# Designing a minibinder against a Eubacteriales plasmid mobilization protein

The binder covered a mostly helical surface of a plasmid mobilization protein from Eubacteriales, where leucines and tyrosines lay among polar and charged side chains. The starting design was an 80-residue minibinder that met this surface with three helices. All structures were computational models, and every effect on binding was estimated from those models rather than measured.

Target sequence: MKRTRSHQVSFRLNYKEYALLQRKLAASGKSLTEFFIETISKGKVIVISDYIPLLSELKRQGVNLNQLARRANQFSPLTEQELLTTLQQCQNTYRRLYELSKKIGA

Starting binder sequence: MSLAERAAEYFFEYVPKYGDEEERMLGQSFAQVVLYVLAGENREDHKKLARQILKVVKKRMKNKKLVEKAEELYREVMKV

This is the structural model for those sequences.
Amino acid sequence: MKRTRSHQVSFRLNYKEYALLQRKLAASGKSLTEFFIETISKGKVIVISDYIPLLSELKRQGVNLNQLARRANQFSPLTEQELLTTLQQCQNTYRRLYELSKKIGA
Amino acid sequence: MSLAERAAEYFFEYVPKYGDEEERMLGQSFAQVVLYVLAGENREDHKKLARQILKVVKKRMKNKKLVEKAEELYREVMKV
Repeated sequence: MKRTRSHQVSFRLNYKEYALLQRKLAASGKSLTEFFIETISKGKVIVISDYIPLLSELKRQGVNLNQLARRANQFSPLTEQELLTTLQQCQNTYRRLYELSKKIGA
Repeated sequence: MSLAERAAEYFFEYVPKYGDEEERMLGQSFAQVVLYVLAGENREDHKKLARQILKVVKKRMKNKKLVEKAEELYREVMKV
């Protein structure tokens, strides 16, 4: 059985978007369909709602960036050492969030 | 992509993939503060903190692409 691609997708592009698409198609030498399929197969769609629970967990994990931000708004700027010391305290939390993000973002 | 999506991508993808230990600390904290600005959390305080972290990013990060992306995020978040 020879079946063509049986599902249609359509959308509109403004002038700049259309020009970009034409340049990419020309450089690739591919049909629009081939280019689209390859692009979505390799592309990553980041859905921000997937990361909201991670950001909430970051607040619960005791990262003190809010306190640091209030200090940054005071009479004098933070020294580089004050900043680095506080950010270093966040390292374990960032490592844990990275591990969690692998489970969500795949 | 929205600015929030790009900040999350920087936090979860670019910085961990390409950054060393110090670059991860600097880049992920920067992106976190950008996300707090976008969420409306003490917006002016976090804008000031983002500026101060970016100074250290530009001074200490070796990977130029990570710096360029942080600068792009910064320019856009300051308009919020």

Each trial made one or more replacements in the template, meaning the best design up to that point, and was compared with it.

## 1. E41L/V56E

The predicted effect of E41L/V56E was negative. In the template, the binder's loop residue Glu41 formed a salt bridge with target Lys59, while Val56 in helix 3 grazed target Glu80, Leu83 and Leu84. The variant could not be placed reliably on the target. Losing the salt bridge or bringing a second negative charge near target Glu80 could each have contributed.

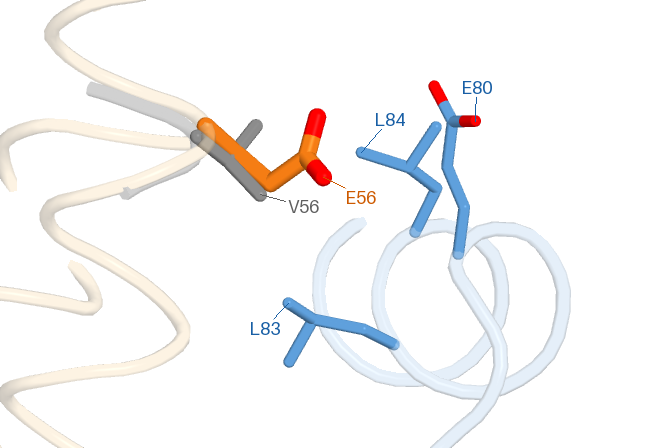
V56E is shown with target Glu80, Leu83 and Leu84, with the old side chain in gray, the new one in orange and target residues in blue. Dashes in these pictures mark polar contacts in a single prediction; a bond that most other predictions lack is treated as absent in the text.

## 2. F11W/F12L

F11W/F12L had a negative predicted effect. In binder helix 1, Phe11 had rested against target Tyr94 and Leu97, and Phe12 against target Tyr51, Leu54 and Ser101. Modelling gave no dependable arrangement for the new complex. Both replacements were hydrophobic, which suggested that size and shape mattered in at least one of these positions.

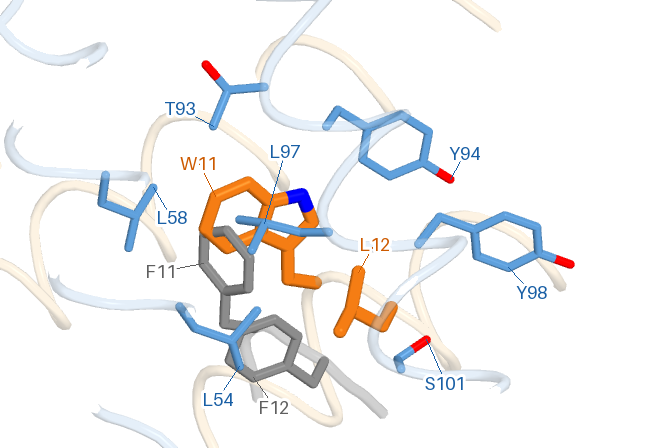
F11W/F12L is shown among target Leu54, Leu58, Thr93, Tyr94, Leu97, Tyr98 and Ser101.

## 3. A39S

For A39S, the predicted effect was positive, and the replacement entered the template. Neither alanine nor serine at this position in binder helix 2 touched the target consistently. Elsewhere, binder Tyr36 gained contact with target Gly62, and binder Ser29 lost a backbone hydrogen bond to target Tyr94. These contacts did not clearly explain the gain.

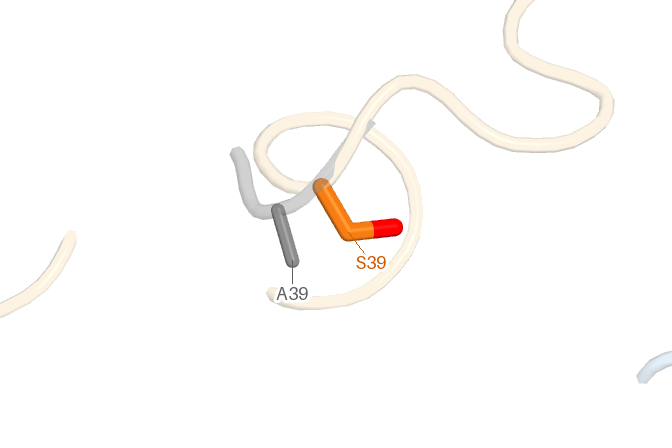
A39S is shown with no target residue near enough to be drawn.

## 4. P16I/E21Q

P16I/E21Q produced a strongly negative predicted effect. Pro16 in binder helix 1 had lain against target Tyr98, and Glu21 in helix 2 had made a backbone hydrogen bond to target Gln91. The variant's position on the target was uncertain. Proline restricts the backbone, so its removal may have changed the local shape, although the two replacements were not tested separately.

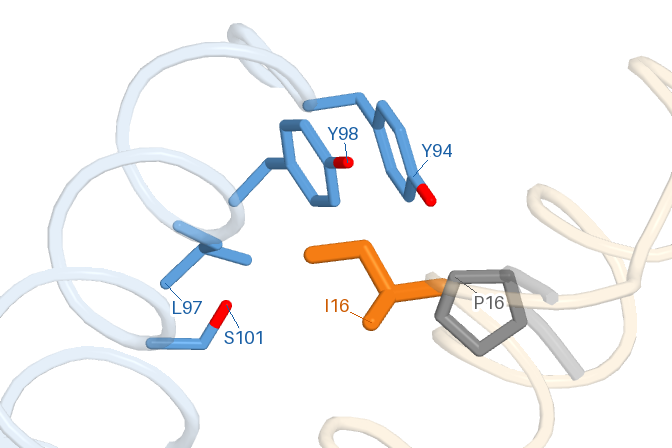
P16I is shown beside target Tyr94, Leu97, Tyr98 and Ser101.

## 5. M25Q

The predicted effect of M25Q alone was strongly negative. Met25 in binder helix 2 had nestled against target Leu87, Gln88 and Gln91, and with glutamine there, no credible complex emerged. Glutamine has a similar reach but ends in a polar amide, so the site probably favored a nonpolar side chain despite the two target glutamines around it.

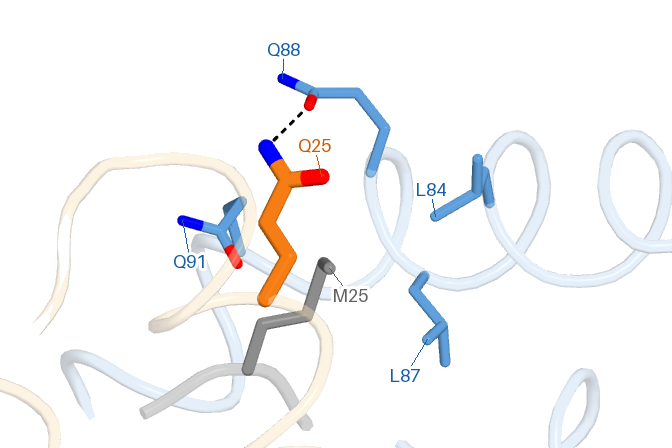
M25Q is shown with target Leu84, Leu87, Gln88 and Gln91.

## 6. K48S/V56G

With K48S/V56G, the predicted effect was strongly negative. In binder helix 3, Lys48 had touched and hydrogen-bonded to target Asn73, while Val56 had contacted target Leu83. The new model was too uncertain to assign contacts. Glycine removes the side chain and tends to destabilize helices, and serine is also a modest helix former, so either could have weakened this segment.

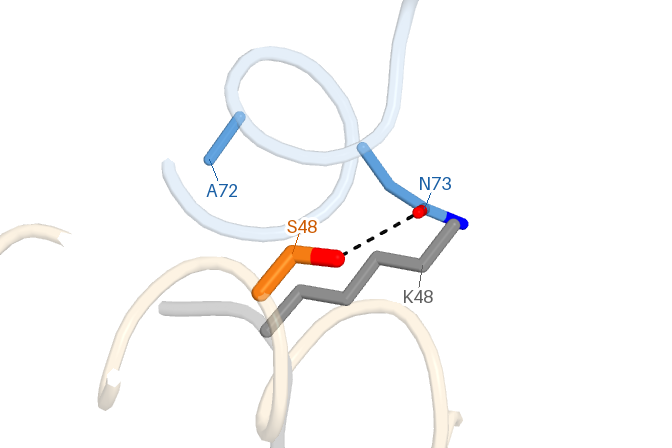
K48S is shown next to target Ala72 and Asn73.

## 7. E21F/R60H

E21F/R60H also had a strongly negative predicted effect. Binder Glu21 had supplied the backbone hydrogen bond to target Gln91, and Arg60 in helix 3 a salt bridge to target Glu80. No reliable binding arrangement was found. Histidine, shorter and mostly uncharged, would be unlikely to preserve that bridge, but the bulky phenylalanine may have interfered as well.

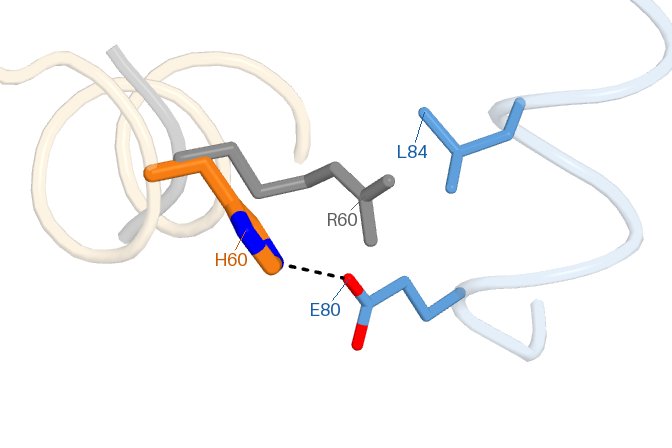
R60H is shown with target Glu80 and Leu84.

## 8. A4S/K48A

The predicted effect of A4S/K48A was positive, and both replacements were carried forward. Binder position 4, in helix 1, had no persistent target contact before or after. Ala48 gave up the lysine's hydrogen bond to target Asn73 but fitted against both Ala72 and Asn73. Binder Phe12 gained contact with target Leu55, while Met1, Gln32 and Tyr36 of the binder lost interactions. A small, helix-favoring residue may have suited position 48, though Ser4 could have shared the credit.

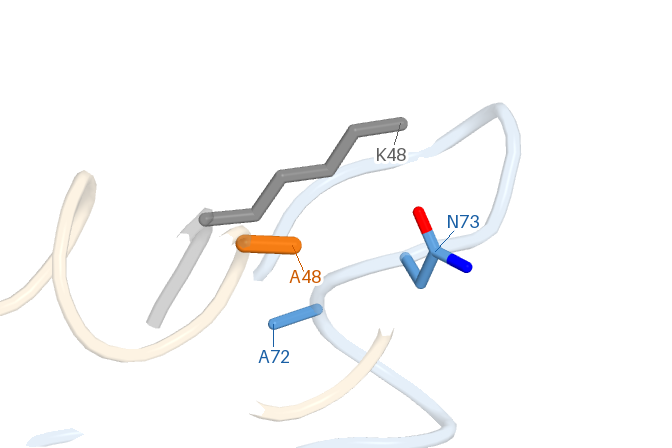
K48A is shown against target Ala72 and Asn73.

## 9. F12T/L35Q

For F12T/L35Q, the predicted effect was strongly negative. Binder Phe12 had reached target Tyr51, Leu54, Leu55, Leu97 and Ser101, and Leu35 in helix 2 had also met target Leu55. Neither new residue kept a stable contact. The binder shifted, with its Ser29 and Gln32 forming hydrogen bonds to target Gln91 as helix 1 lost further contacts. Polar side chains probably could not stand in for the hydrophobic packing on this leucine-rich patch.

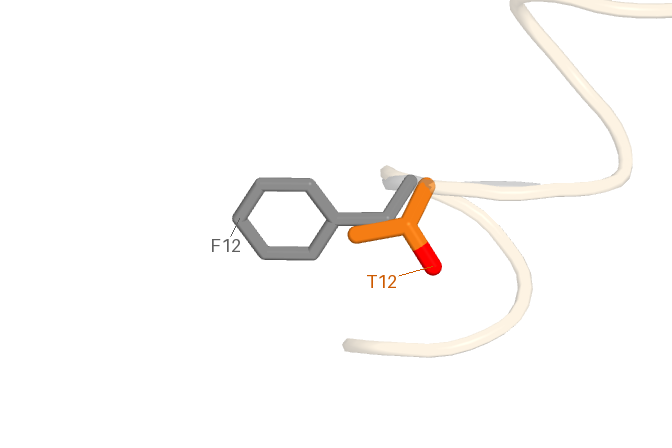
F12T is shown with the old binder overlaid on the new pose and no target residue close enough to be drawn.

## 10. F11D/Q32Y

F11D/Q32Y gave a strongly negative predicted effect. Binder Phe11 had contacted target Leu58, Tyr94 and Leu97. Gln32 in binder helix 2 had touched target Leu58, Leu65 and Tyr94, hydrogen-bonding to the last. The variant had no trustworthy placement. Burying a charged aspartate among hydrophobic residues was a plausible cause, but this trial could not separate it from the tyrosine's effect.

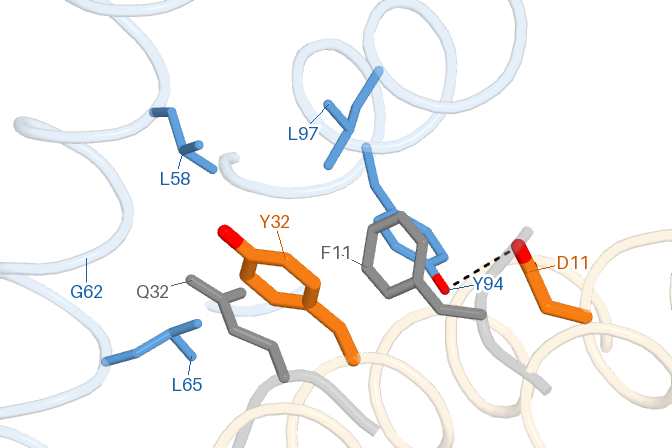
F11D/Q32Y is shown among target Leu58, Gly62, Leu65, Tyr94 and Leu97.

## 11. L26A/A48E

The predicted effect of L26A/A48E was strongly negative. Leu26 in binder helix 2 had only brushed target Leu84 and Leu87, while Ala48 had sat against target Ala72 and Asn73. The new contacts could not be established. Glutamate may have brought an unsuitable charge to a site that had accommodated lysine and alanine, or shortening Leu26 may have loosened the binder's own packing.

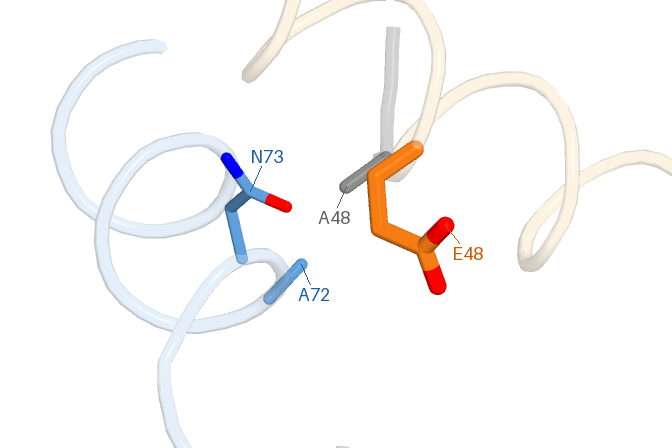
A48E is shown beside target Ala72 and Asn73.

## 12. L49V/I53F

L49V/I53F was strongly negative in its predicted effect. In binder helix 3, Leu49 had fitted among target Leu65, Leu68, Ala69 and Ala72, and Ile53 had met target Leu83 and Leu87. The prediction did not settle on a convincing complex. Valine may have left a gap, or phenylalanine may have crowded its neighbors, even though both kept the surface nonpolar.

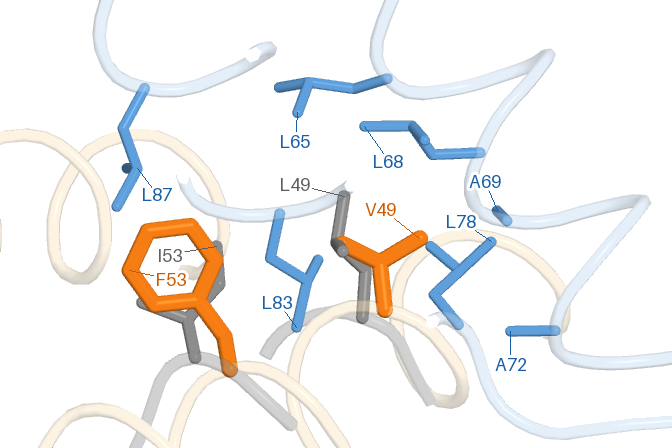
L49V/I53F is shown with target Leu65, Leu68, Ala69, Ala72, Leu78, Leu83 and Leu87.

## 13. M25Q/Q28L

M25Q/Q28L had a strongly negative predicted effect. Binder Met25 had contacted target Leu87, Gln88 and Gln91, and Gln28, a turn further along helix 2, had leaned on target Tyr94. The variant could not be positioned with confidence. M25Q alone had behaved similarly in trial 5, so the result said little about Q28L except that it did not compensate.

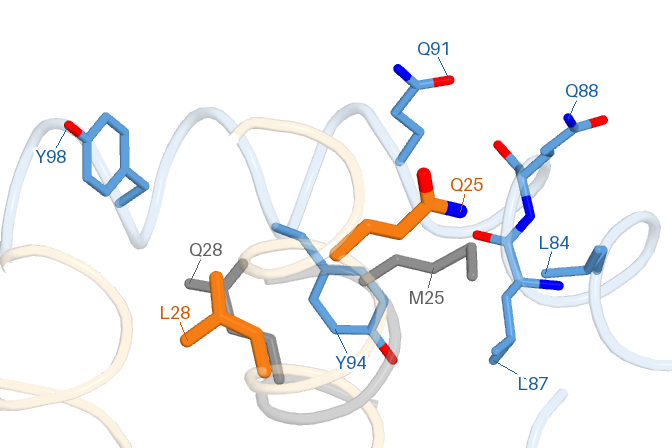
M25Q/Q28L is shown with target Leu84, Leu87, Gln88, Gln91, Tyr94 and Tyr98.

## 14. Q28W/Q32Y

For Q28W/Q32Y, the predicted effect was positive, and the pair joined the template. Where binder Gln28 had touched only target Tyr94, Trp28 spread across Gln91, Tyr94, Arg95 and Tyr98. Binder Tyr32 lost the glutamine's hydrogen bond to target Tyr94 but kept its packing partners and added target Leu55. Binder Ser29 gained a hydrogen bond to target Tyr94, while the binder's Phe12 and Glu13 lost some contacts.

The larger rings probably covered this part of the target more fully. Because Q32Y was accommodated here, F11D became the likelier cause of the result in trial 10.

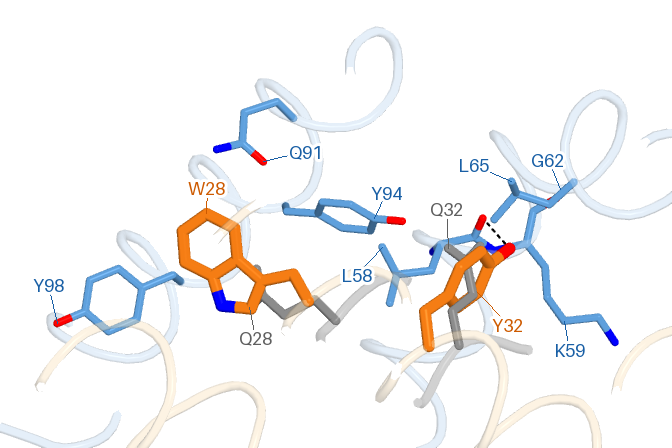
Q28W/Q32Y is shown among target Leu58, Lys59, Gly62, Leu65, Gln91, Tyr94 and Tyr98.

## 15. M25L/L35Y

M25L/L35Y had a positive predicted effect, and both replacements were kept. Binder Leu25 retained methionine's contacts with target Leu87 and Gln88 and regained the one with Gln91. Binder Leu35 had by then only skimmed target Leu54 and Leu55, whereas Tyr35 rested on Leu55 and Ser56. Binder helix 1 also gained contacts with target Ile48, Ser49 and Ile52. The result agreed with a nonpolar preference at position 25, although neither replacement was isolated.

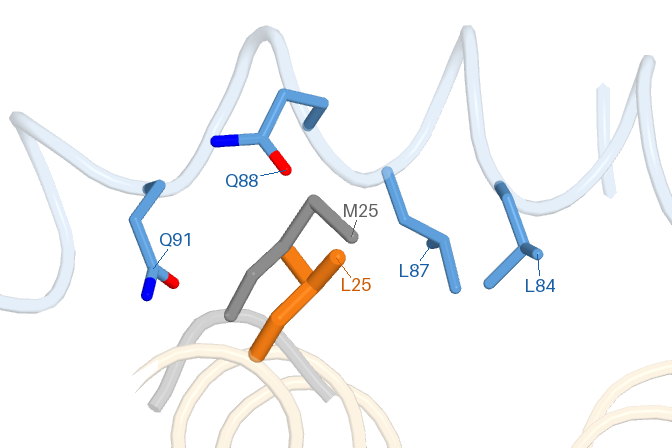
M25L is shown beside target Leu84, Leu87, Gln88 and Gln91.

## 16. Q52L/V56L

The predicted effect of Q52L/V56L was roughly neutral, so the template was unchanged. In binder helix 3, Leu52 lost glutamine's hydrogen bond to the backbone of target Leu78 but still touched that residue and added Ala72. Binder Leu56 extended valine's contact with target Glu80 to Leu83 and Leu84. The extra packing may have been offset by the lost hydrogen bond.

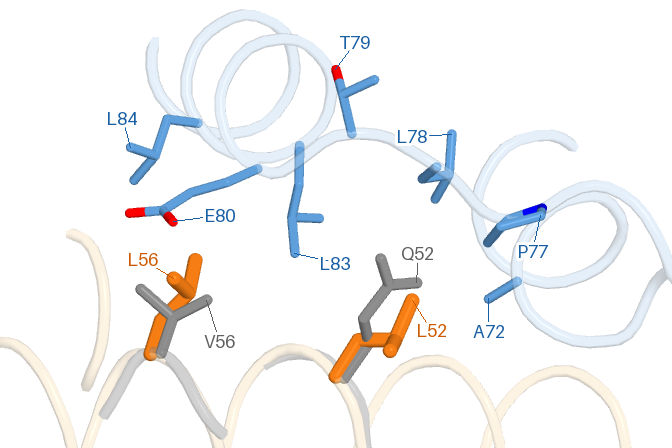
Q52L/V56L is shown with target Ala72, Pro77, Leu78, Thr79, Glu80, Leu83 and Leu84.

## The final design

The best design came from trial 15 and carried A4S/M25L/Q28W/Q32Y/L35Y/A39S/K48A. Relative to the starting design, the combined predicted effect was strongly positive, and the interface was modelled with confidence.

Final binder sequence: MSLSERAAEYFFEYVPKYGDEEERLLGWSFAYVVYYVLSGENREDHKALARQILKVVKKRMKNKKLVEKAEELYREVMKV

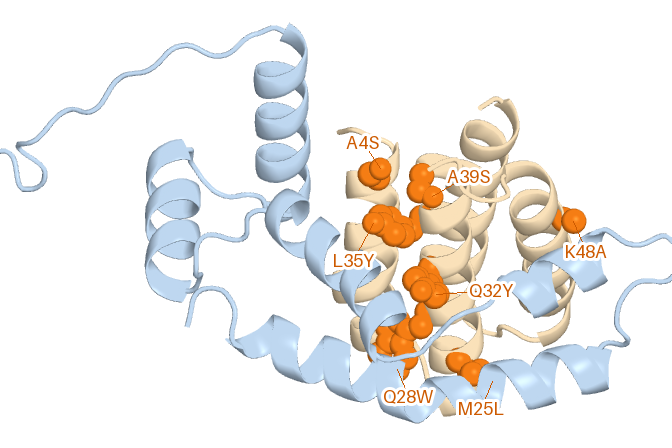
The whole final complex is shown with the target in pale blue, the binder in pale orange and the side chains that differ from the start as orange spheres.

## What the predictions favored

The predictions favored aromatic binder residues over the target's leucines and tyrosines. Phe11 and Phe12 covered the patch around target Leu55, Tyr94 and Leu97, while Trp28 lay across target Tyr94 and Tyr98. Binder Tyr35 met target Leu55, and Tyr32 combined packing on target Leu58 and Leu65 with hydrogen bonds to the backbone of Lys59 and Val63. Aliphatic side chains suited binder positions 25, 49 and 53, and a small alanine suited position 48. Around these, the favored binder retained Pro16, salt bridges from Glu41 to target Lys59 and from Arg60 to target Glu80, and Ser39 away from the contact surface.

The clearest thing to avoid was a polar glutamine at binder position 25. Paired replacements gave less direct warnings against polar or charged residues at positions 11 and 12, resizing the hydrophobic pairs at 11/12 and 49/53, placing glycine or glutamate at 56, replacing Pro16 or Glu21, and removing the salt bridges.